Designing a helical minibinder against a BON domain protein

A helical surface rich in alanine and glycine offers a binder little to grip, and lysines scattered along it add flexible, charged side chains that must be accommodated. This was the problem posed by a site on a BON domain-containing protein from unclassified Betaproteobacteria. All structures here, and all gains, losses and ties, were computed rather than measured.

Target sequence, possibly one domain of the protein: MKTMLVVLSLLTALPAFAEEDRMSMEQAKEKAKHAGVEAKRATKNAALTGKVKSALAADVGLKTVKIDVDSAEGVVTLKGNVDSQDTSRRAAATAKKVSGVTEVRNELHAKN

Starting binder, 82 residues: NRRRRRRRLLRRTRRLIRLARGNPDFLPVVLAIVNFVAEIVAPNGGDPELQDFLFDFLEPIIEEVRKEIEAAEEERRRRRSQ

The predicted pose of the binder on its target:
């Protein structure tokens, strides 16, 4: 969802630039600068998500597990269904080891 | 000058598209950049001062996104190699 917020911010800023006069132009420039900061932040979040997904995919004990990963500002959220609490704990431990992760929110649901 | 900046922007944007094909977590950001670039080169984005601002605004974002995608690819290679 955070990536969608960045996309929406960038997409919505552009029409405002095309329709405004010069006095409104300074406000449009400030909105674009804010969108740029948000875009840079979203890029770093996407990079962290990819690193965590890569680490989970490389973990032999997690090969058959489908885990959804989202991250924001170093906080990684794991969602999905796993077959045991041991698998849930393994996924969280693997994610925590990734450079840039400061917190893991484990929302995995163990079937048994 | 603007014509040269526009060609460079288009070239860098095409590179991002190629990189995003191998790195789908970045696809939404790259698509947003593509939309901004299309508006800058469109006839109705005609205020020269606004166009200069948009070039200055987009160039560092494109470079940052490129660096992050390439870093993500390098990290994946390192993890596979151990």
């Amino acid at each position: 969802m955070k990536t969608m917020l960045v996309v929406l911010s960038l997409l919505t800023a552009l029409p405002a630039f095309a329709e405004e006069d010069r006095m409104s132009m300074e406000q449009a420039k400030e909105k674009a600068k804010h969108a740029g900061v948000e875009a840079k932040r979203a890029t770093k979040n996407a990079a962290l998500t990819g690193k965590v997904k890569s680490a989970l995919a490389a973990d032999v004990g997690l090969k058959t597990v489908k885990i959804d990963v989202d991250s924001a500002e170093g906080v990684v959220t794991l969602k999905g269904n796993v077959d045991s609490q041991d698998t849930s704990r393994r996924a969280a431990a693997t994610a925590k080891k990734v450079s840039g992760v400061t917190e893991v929110r484990n929302e995995l649901h163990a079937k048994n | 000058n603007r014509r040269r900046r526009r060609r460079r922007l288009l070239r860098r944007t095409r590179r991002l598209i190629r990189l995003a094909r191998g790195n789908p977590d970045f696809l939404p950001v790259v698509l947003a950049i593509v939309n901004f670039v299309a508006e800058i080169v469109a006839p109705n984005g005609g205020d020269p001062e606004l166009q200069d601002f948009l070039f200055d605004f987009l160039e560092p974002i494109i470079e940052e996104v490129r660096k992050e995608i390439e870093a993500a690819e390098e990290e994946r290679r390192r993890r596979r190699s151990q």

The binder met the target through its second and third helices. Each design added mutations to the parent sequence, the best found up to that point, and replaced it only if the modelled interaction became stronger.

Design 1. E49Q and L50Q altered a glutamate that formed a salt bridge with target K29 and a leucine that lay against target F17, both in the third helix. The modelled interaction became weaker, and no reliable pose emerged. Losing a charge pair and a nonpolar contact could each have contributed.

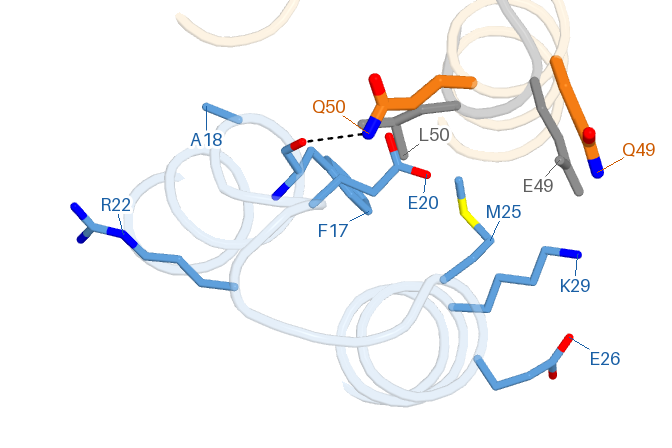
E49Q and L50Q near target F17, M25 and K29, with old side chains in gray, new ones in orange and target residues in blue. These views use one predicted model apiece and draw its polar contacts as dashes; only those that persist from model to model count as bonds in the text.

Design 2. F26R and F36A removed phenylalanines from the second helix. F26 had covered target T43, A46 and A47, while F36 had touched target L10 and L14. The result was a weaker modelled interaction with no dependable pose. Arginine was probably a poor match for the methyl-rich patch, although the effect of F36A could not be separated.

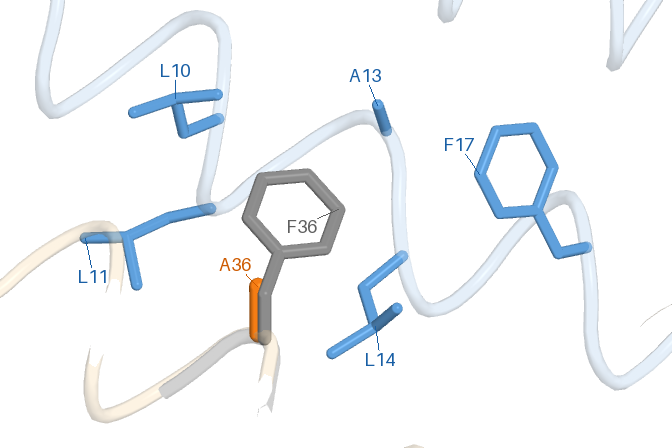
F36A near target L10 and L14, with the variant overlaid on the earlier pose.

Design 3. A71E and R79A lay late in the third helix, where A71 had no steady contact and R79 rested on target A55. The modelled interaction grew stronger, and this became the parent sequence. Neither new residue touched the target consistently, and binder N35 lost contact with target L11. The contacts did not explain the gain, though less positive charge may have suited a lysine-rich partner.

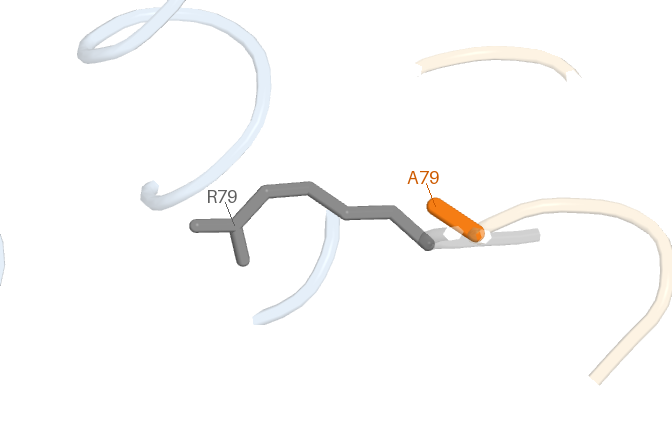
R79A, with the old binder overlaid on the new pose and no target residue close enough to draw.

Design 4. V29H, F53H and E68L changed a valine that grazed target A42 and T43, a phenylalanine against target K29 and K33, and a glutamate against target T43. The modelled interaction weakened greatly, leaving no trustworthy pose. The more polar histidines may have fitted poorly against methyl groups and the hydrocarbon stems of lysines.

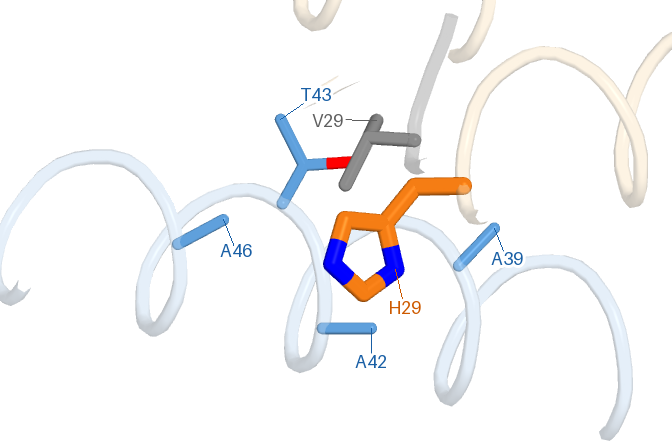
V29H near target A39, A42, T43 and A46.

Design 5. N35V and L50F replaced an asparagine without steady contact and a leucine now resting on target M25. The modelled interaction was essentially unchanged. V35 reached target L11, and F50 touched target F17, M25 and A28. Position 50 apparently had room for a ring, but the added contacts brought no net benefit.

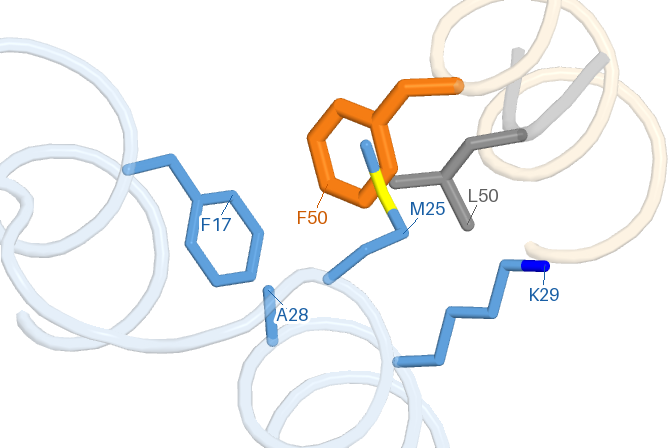
L50F near target F17, M25, A28 and K29.

Design 6. F36E, F57L and E64K were made together. F36 now had no regular partner, F57 lay over target A32 and G36, and E64 only brushed target K44. A weaker modelled interaction followed, with no reliable pose. Lysine at 64 may have repelled target K44, though the other mutations could equally have been responsible.

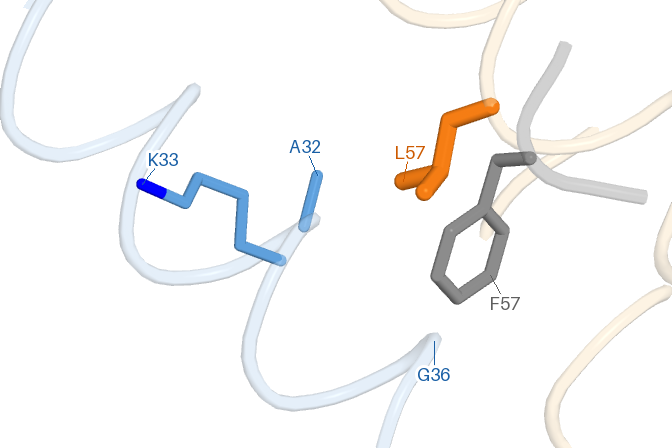
F57L near target A32, K33 and G36.

Design 7. V29T, F36I and F57M changed the valine skimming target A42 and T43, the unengaged F36, and the ring over target A32 and G36. The modelled interaction weakened, and the pose was uncertain. Threonine added polarity beside a largely nonpolar surface and two rings were lost, but no single cause could be identified.

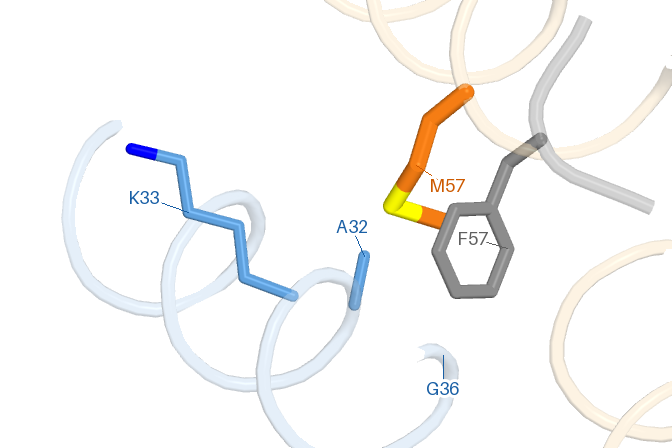
F57M near target A32, K33 and G36.

Design 8. E68S and A72V sat a turn apart on the third helix, where E68 touched target T43 and A72 made no lasting contact. The modelled interaction became much stronger, giving a new parent sequence. V72 settled on target A47 and G50, S68 lightly touched target T43 and A47, and binder D25 gained target T49. Valine plausibly filled the hollow over the glycine while the smaller serine allowed a close approach.

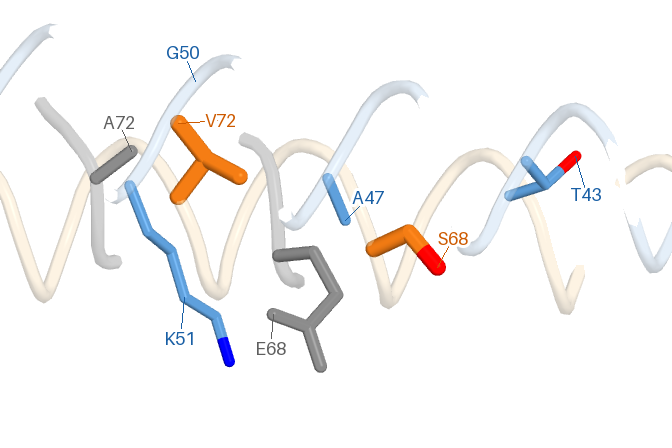
E68S and A72V near target T43, A47, G50 and K51.

Design 9. F26Q and L50V replaced the ring on target A46 and A47 and the leucine on target M25 and A28. This pair weakened the modelled interaction. Q26 kept only target A46 and V50 only target M25. Reduced nonpolar coverage probably outweighed a new salt bridge between binder E71 and target K51.

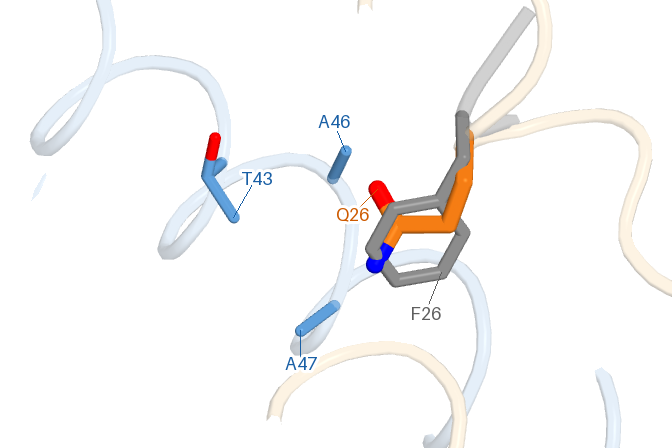
F26Q near target T43, A46 and A47.

Design 10. F36A and E39A shortened second-helix residues that had no steady target contact in this parent sequence. The modelled interaction held level. Neither alanine engaged the target, so the larger side chains seemed dispensable here. This cast suspicion on F26R in design 2, although that design had a different parent.

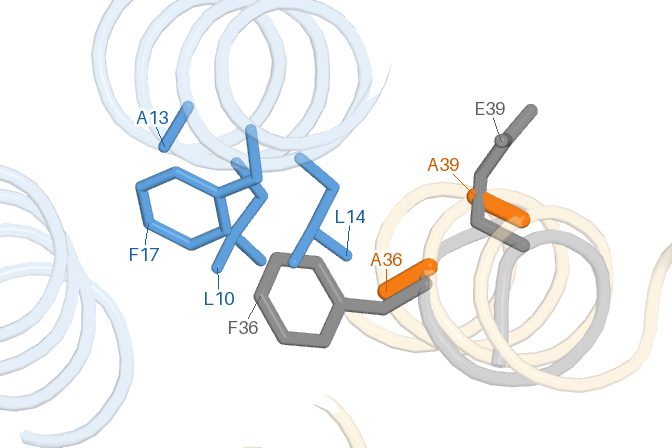
F36A and E39A near target L10, A13, L14 and F17.

Design 11. F53L and V72I altered the ring against target K29 and K33 and the valine on target A47 and G50. The modelled interaction was far weaker. I72 kept the same partners, but L53 left target K33 and touched target F17, M25, A28 and K29. Binder F57 lost target G36, and binder D25 lost target T49. Even these conservative changes seemed to disturb how the helices sat together.

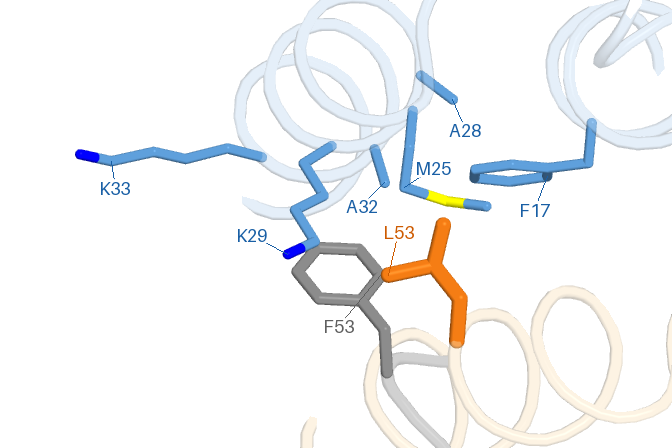
F53L near target F17, M25, A28, K29 and K33.

Design 12. F26M, V72L and A79Y changed residues lying on target A46 and A47, on target A47 and G50, and loosely near target S54 and A58, respectively. The modelled interaction weakened sharply. M26 retained its partners, L72 traded target A47 for K51, and Y79 spread over target S54, A55 and A58. Leucine may have been too long for the hollow, and the tyrosine's contacts did not make up the loss.

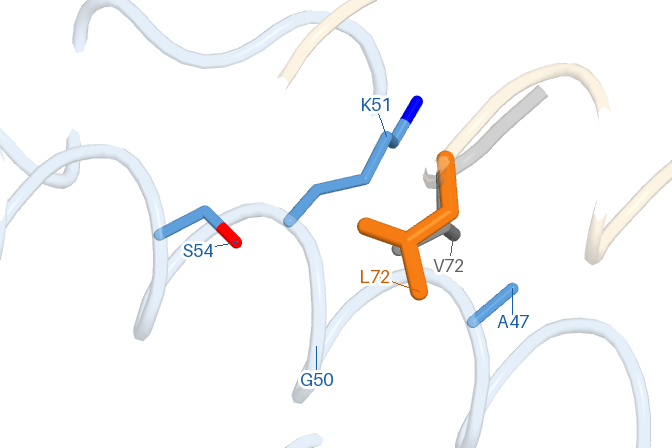
V72L near target A47, G50, K51 and S54.

Design 13. E39D, F53I and S68D replaced an unengaged glutamate, the ring on target K29 and K33, and the serine near target T43 and A47. A much weaker modelled interaction resulted. D39 paired with target K31 and D68 hydrogen-bonded to target T43, but I53 kept only target K29. The new polar contacts may not have repaid the loss of the ring or the cost of partly burying aspartate.

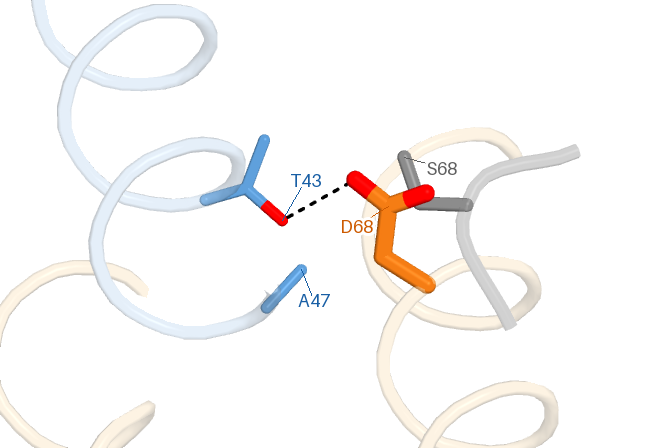
S68D near target T43 and A47.

Design 14. F26L, E39S and E75R changed the ring on target A46 and A47, the unengaged E39, and a glutamate against target K51. The modelled interaction became far weaker. L26 kept both alanines, and S39 found no partner. R75 hydrogen-bonded to target S99 but brought positive charge close to target K51, a likely penalty. Binder V72 also lost target G50.

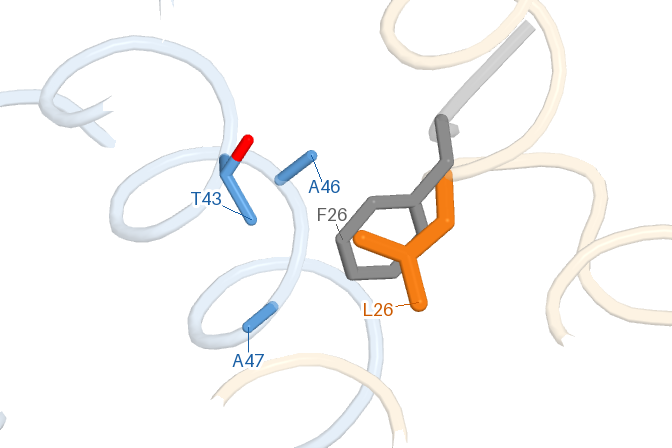
F26L near target T43, A46 and A47.

Design 15. F26I and I33Y, both in the second helix, replaced the ring on target A46 and A47 and an isoleucine without steady target contact. Here the modelled interaction weakened greatly. I26 still touched both alanines and Y33 stayed unengaged, while binder V72 lost target G50. A branched side chain may not have matched the flat ring's fit, or tyrosine may have disturbed the binder's own packing.

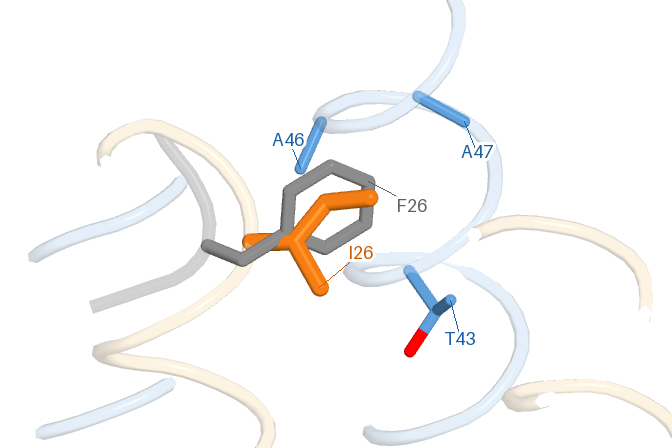
F26I near target T43, A46 and A47.

Design 16. D25Q and L50M changed an aspartate that touched target A46 and T49 and paired with target K53, and the leucine on target M25 and A28. The modelled interaction stayed about the same. Q25 kept the packing but lost the salt bridge, while M50 added target F17. Either both changes mattered little or they offset each other.

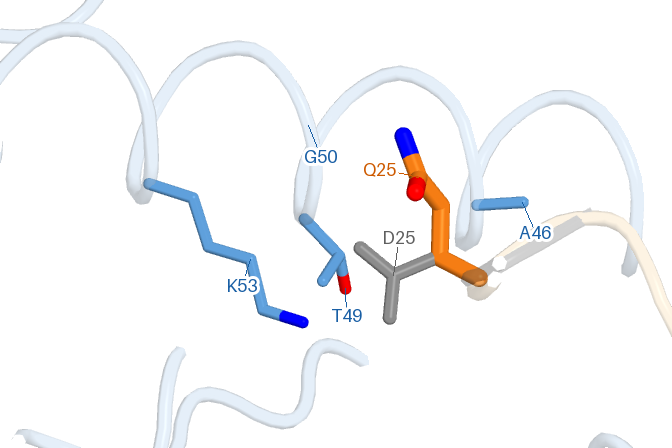
D25Q near target A46, T49, G50 and K53.

Design 17. A32L and P43A replaced second-helix residues without steady contacts, and E75L replaced the glutamate against target K51. The modelled interaction strengthened, and this design became the parent sequence. L32 reached target A39, and L75 lay along target K51, which now formed a salt bridge with binder E71. Binder F36 and F53 gained target A35 and A32, respectively. Added nonpolar packing probably helped, and A43, though not in contact, may have steadied the helix by replacing proline.

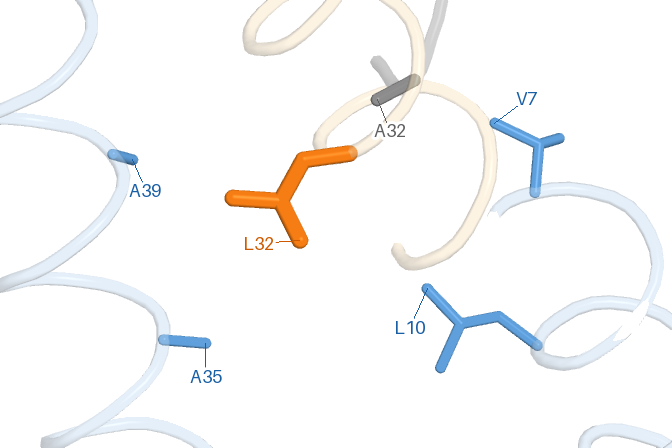
A32L near target V7, L10, A35 and A39.

Design 18. F57E, L75F and A79R changed third-helix residues lying on target A32, A35 and G36, on target K51, and on target A57 and A58, respectively. Little changed in the strength of the modelled interaction, but the pose shifted. E57 only grazed target A32 and K33, F75 touched target K51, S54 and V98, and R79 met target A55. The wider reach of F75 may have compensated for losing the ring at 57.

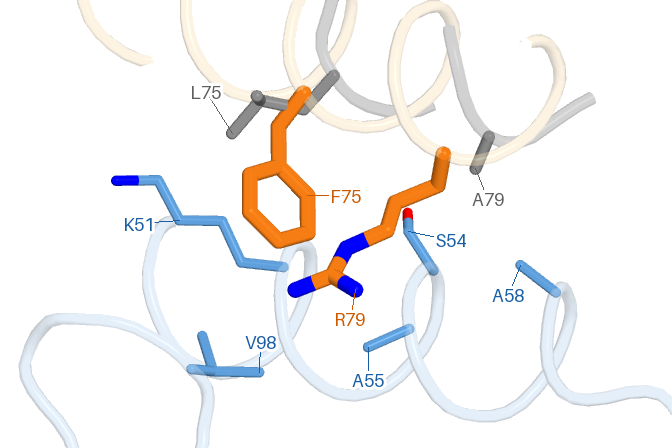
A79R and L75F near target K51, S54, A55 and V98, with the old binder overlaid on the new pose.

Design 19. I17R and I61Q replaced a first-helix isoleucine without steady target contact and a third-helix isoleucine that skimmed target G36 and A39. The modelled interaction was much weaker. Neither new residue engaged the target, and the pose shifted, with binder D25 losing target A46 and binder F53 losing target K29 and A32. The isoleucines may have supported the binder's own fold.

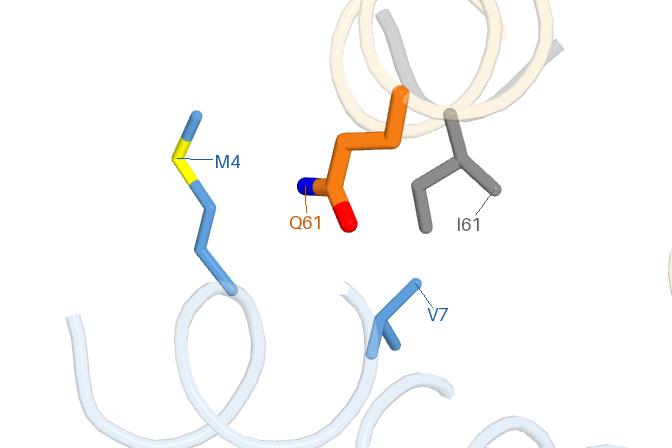
I61Q near target M4 and V7, with the old binder overlaid on the new pose.

Design 17 was the best overall, carrying A32L, P43A, E68S, A71E, A72V, E75L and R79A. Its interface was predicted with confidence, and its modelled interaction was far stronger than that of the starting binder.

Final sequence: NRRRRRRRLLRRTRRLIRLARGNPDFLPVVLLIVNFVAEIVAANGGDPELQDFLFDFLEPIIEEVRKSIEEVEELRRRARSQ

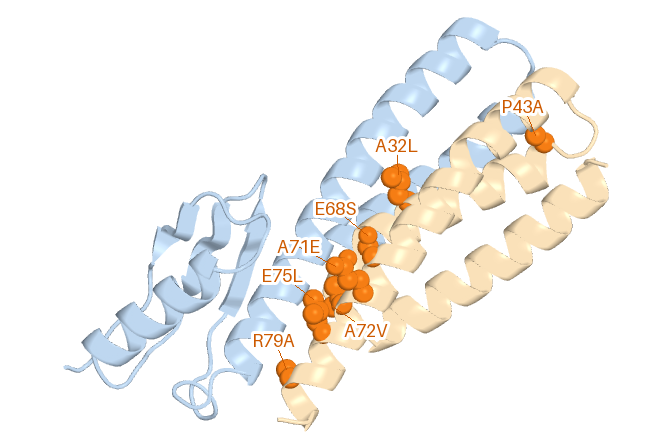
The final complex, with the target in pale blue, the binder in pale orange and the side chains that differ from the start as orange spheres.

The predictions favored close nonpolar packing along the target helix from M25 to A58. Phenylalanine was preferred at binder position 26, over target A46 and A47, and at 53, against target K29 and A32. Every design replacing either was predicted to be weaker, although each carried other mutations too. At binder position 72, valine suited target A47 and G50 better than larger residues, and it was favored together with a small serine at 68.

Binder L32 and F57 extended the packing over the target's alanines, though F57 could be lost in a shifted pose. Position 50 accepted leucine, methionine or phenylalanine against target M25. Target K51 was best served by a nonpolar residue at binder position 75 and a glutamate at 71, whereas the salt bridge from binder D25 to target K53 appeared optional. The predictions argued against positive charge beside target K51, polar replacements for the binder's isoleucines at 17 and 61, and trading a close fit for additional contacts.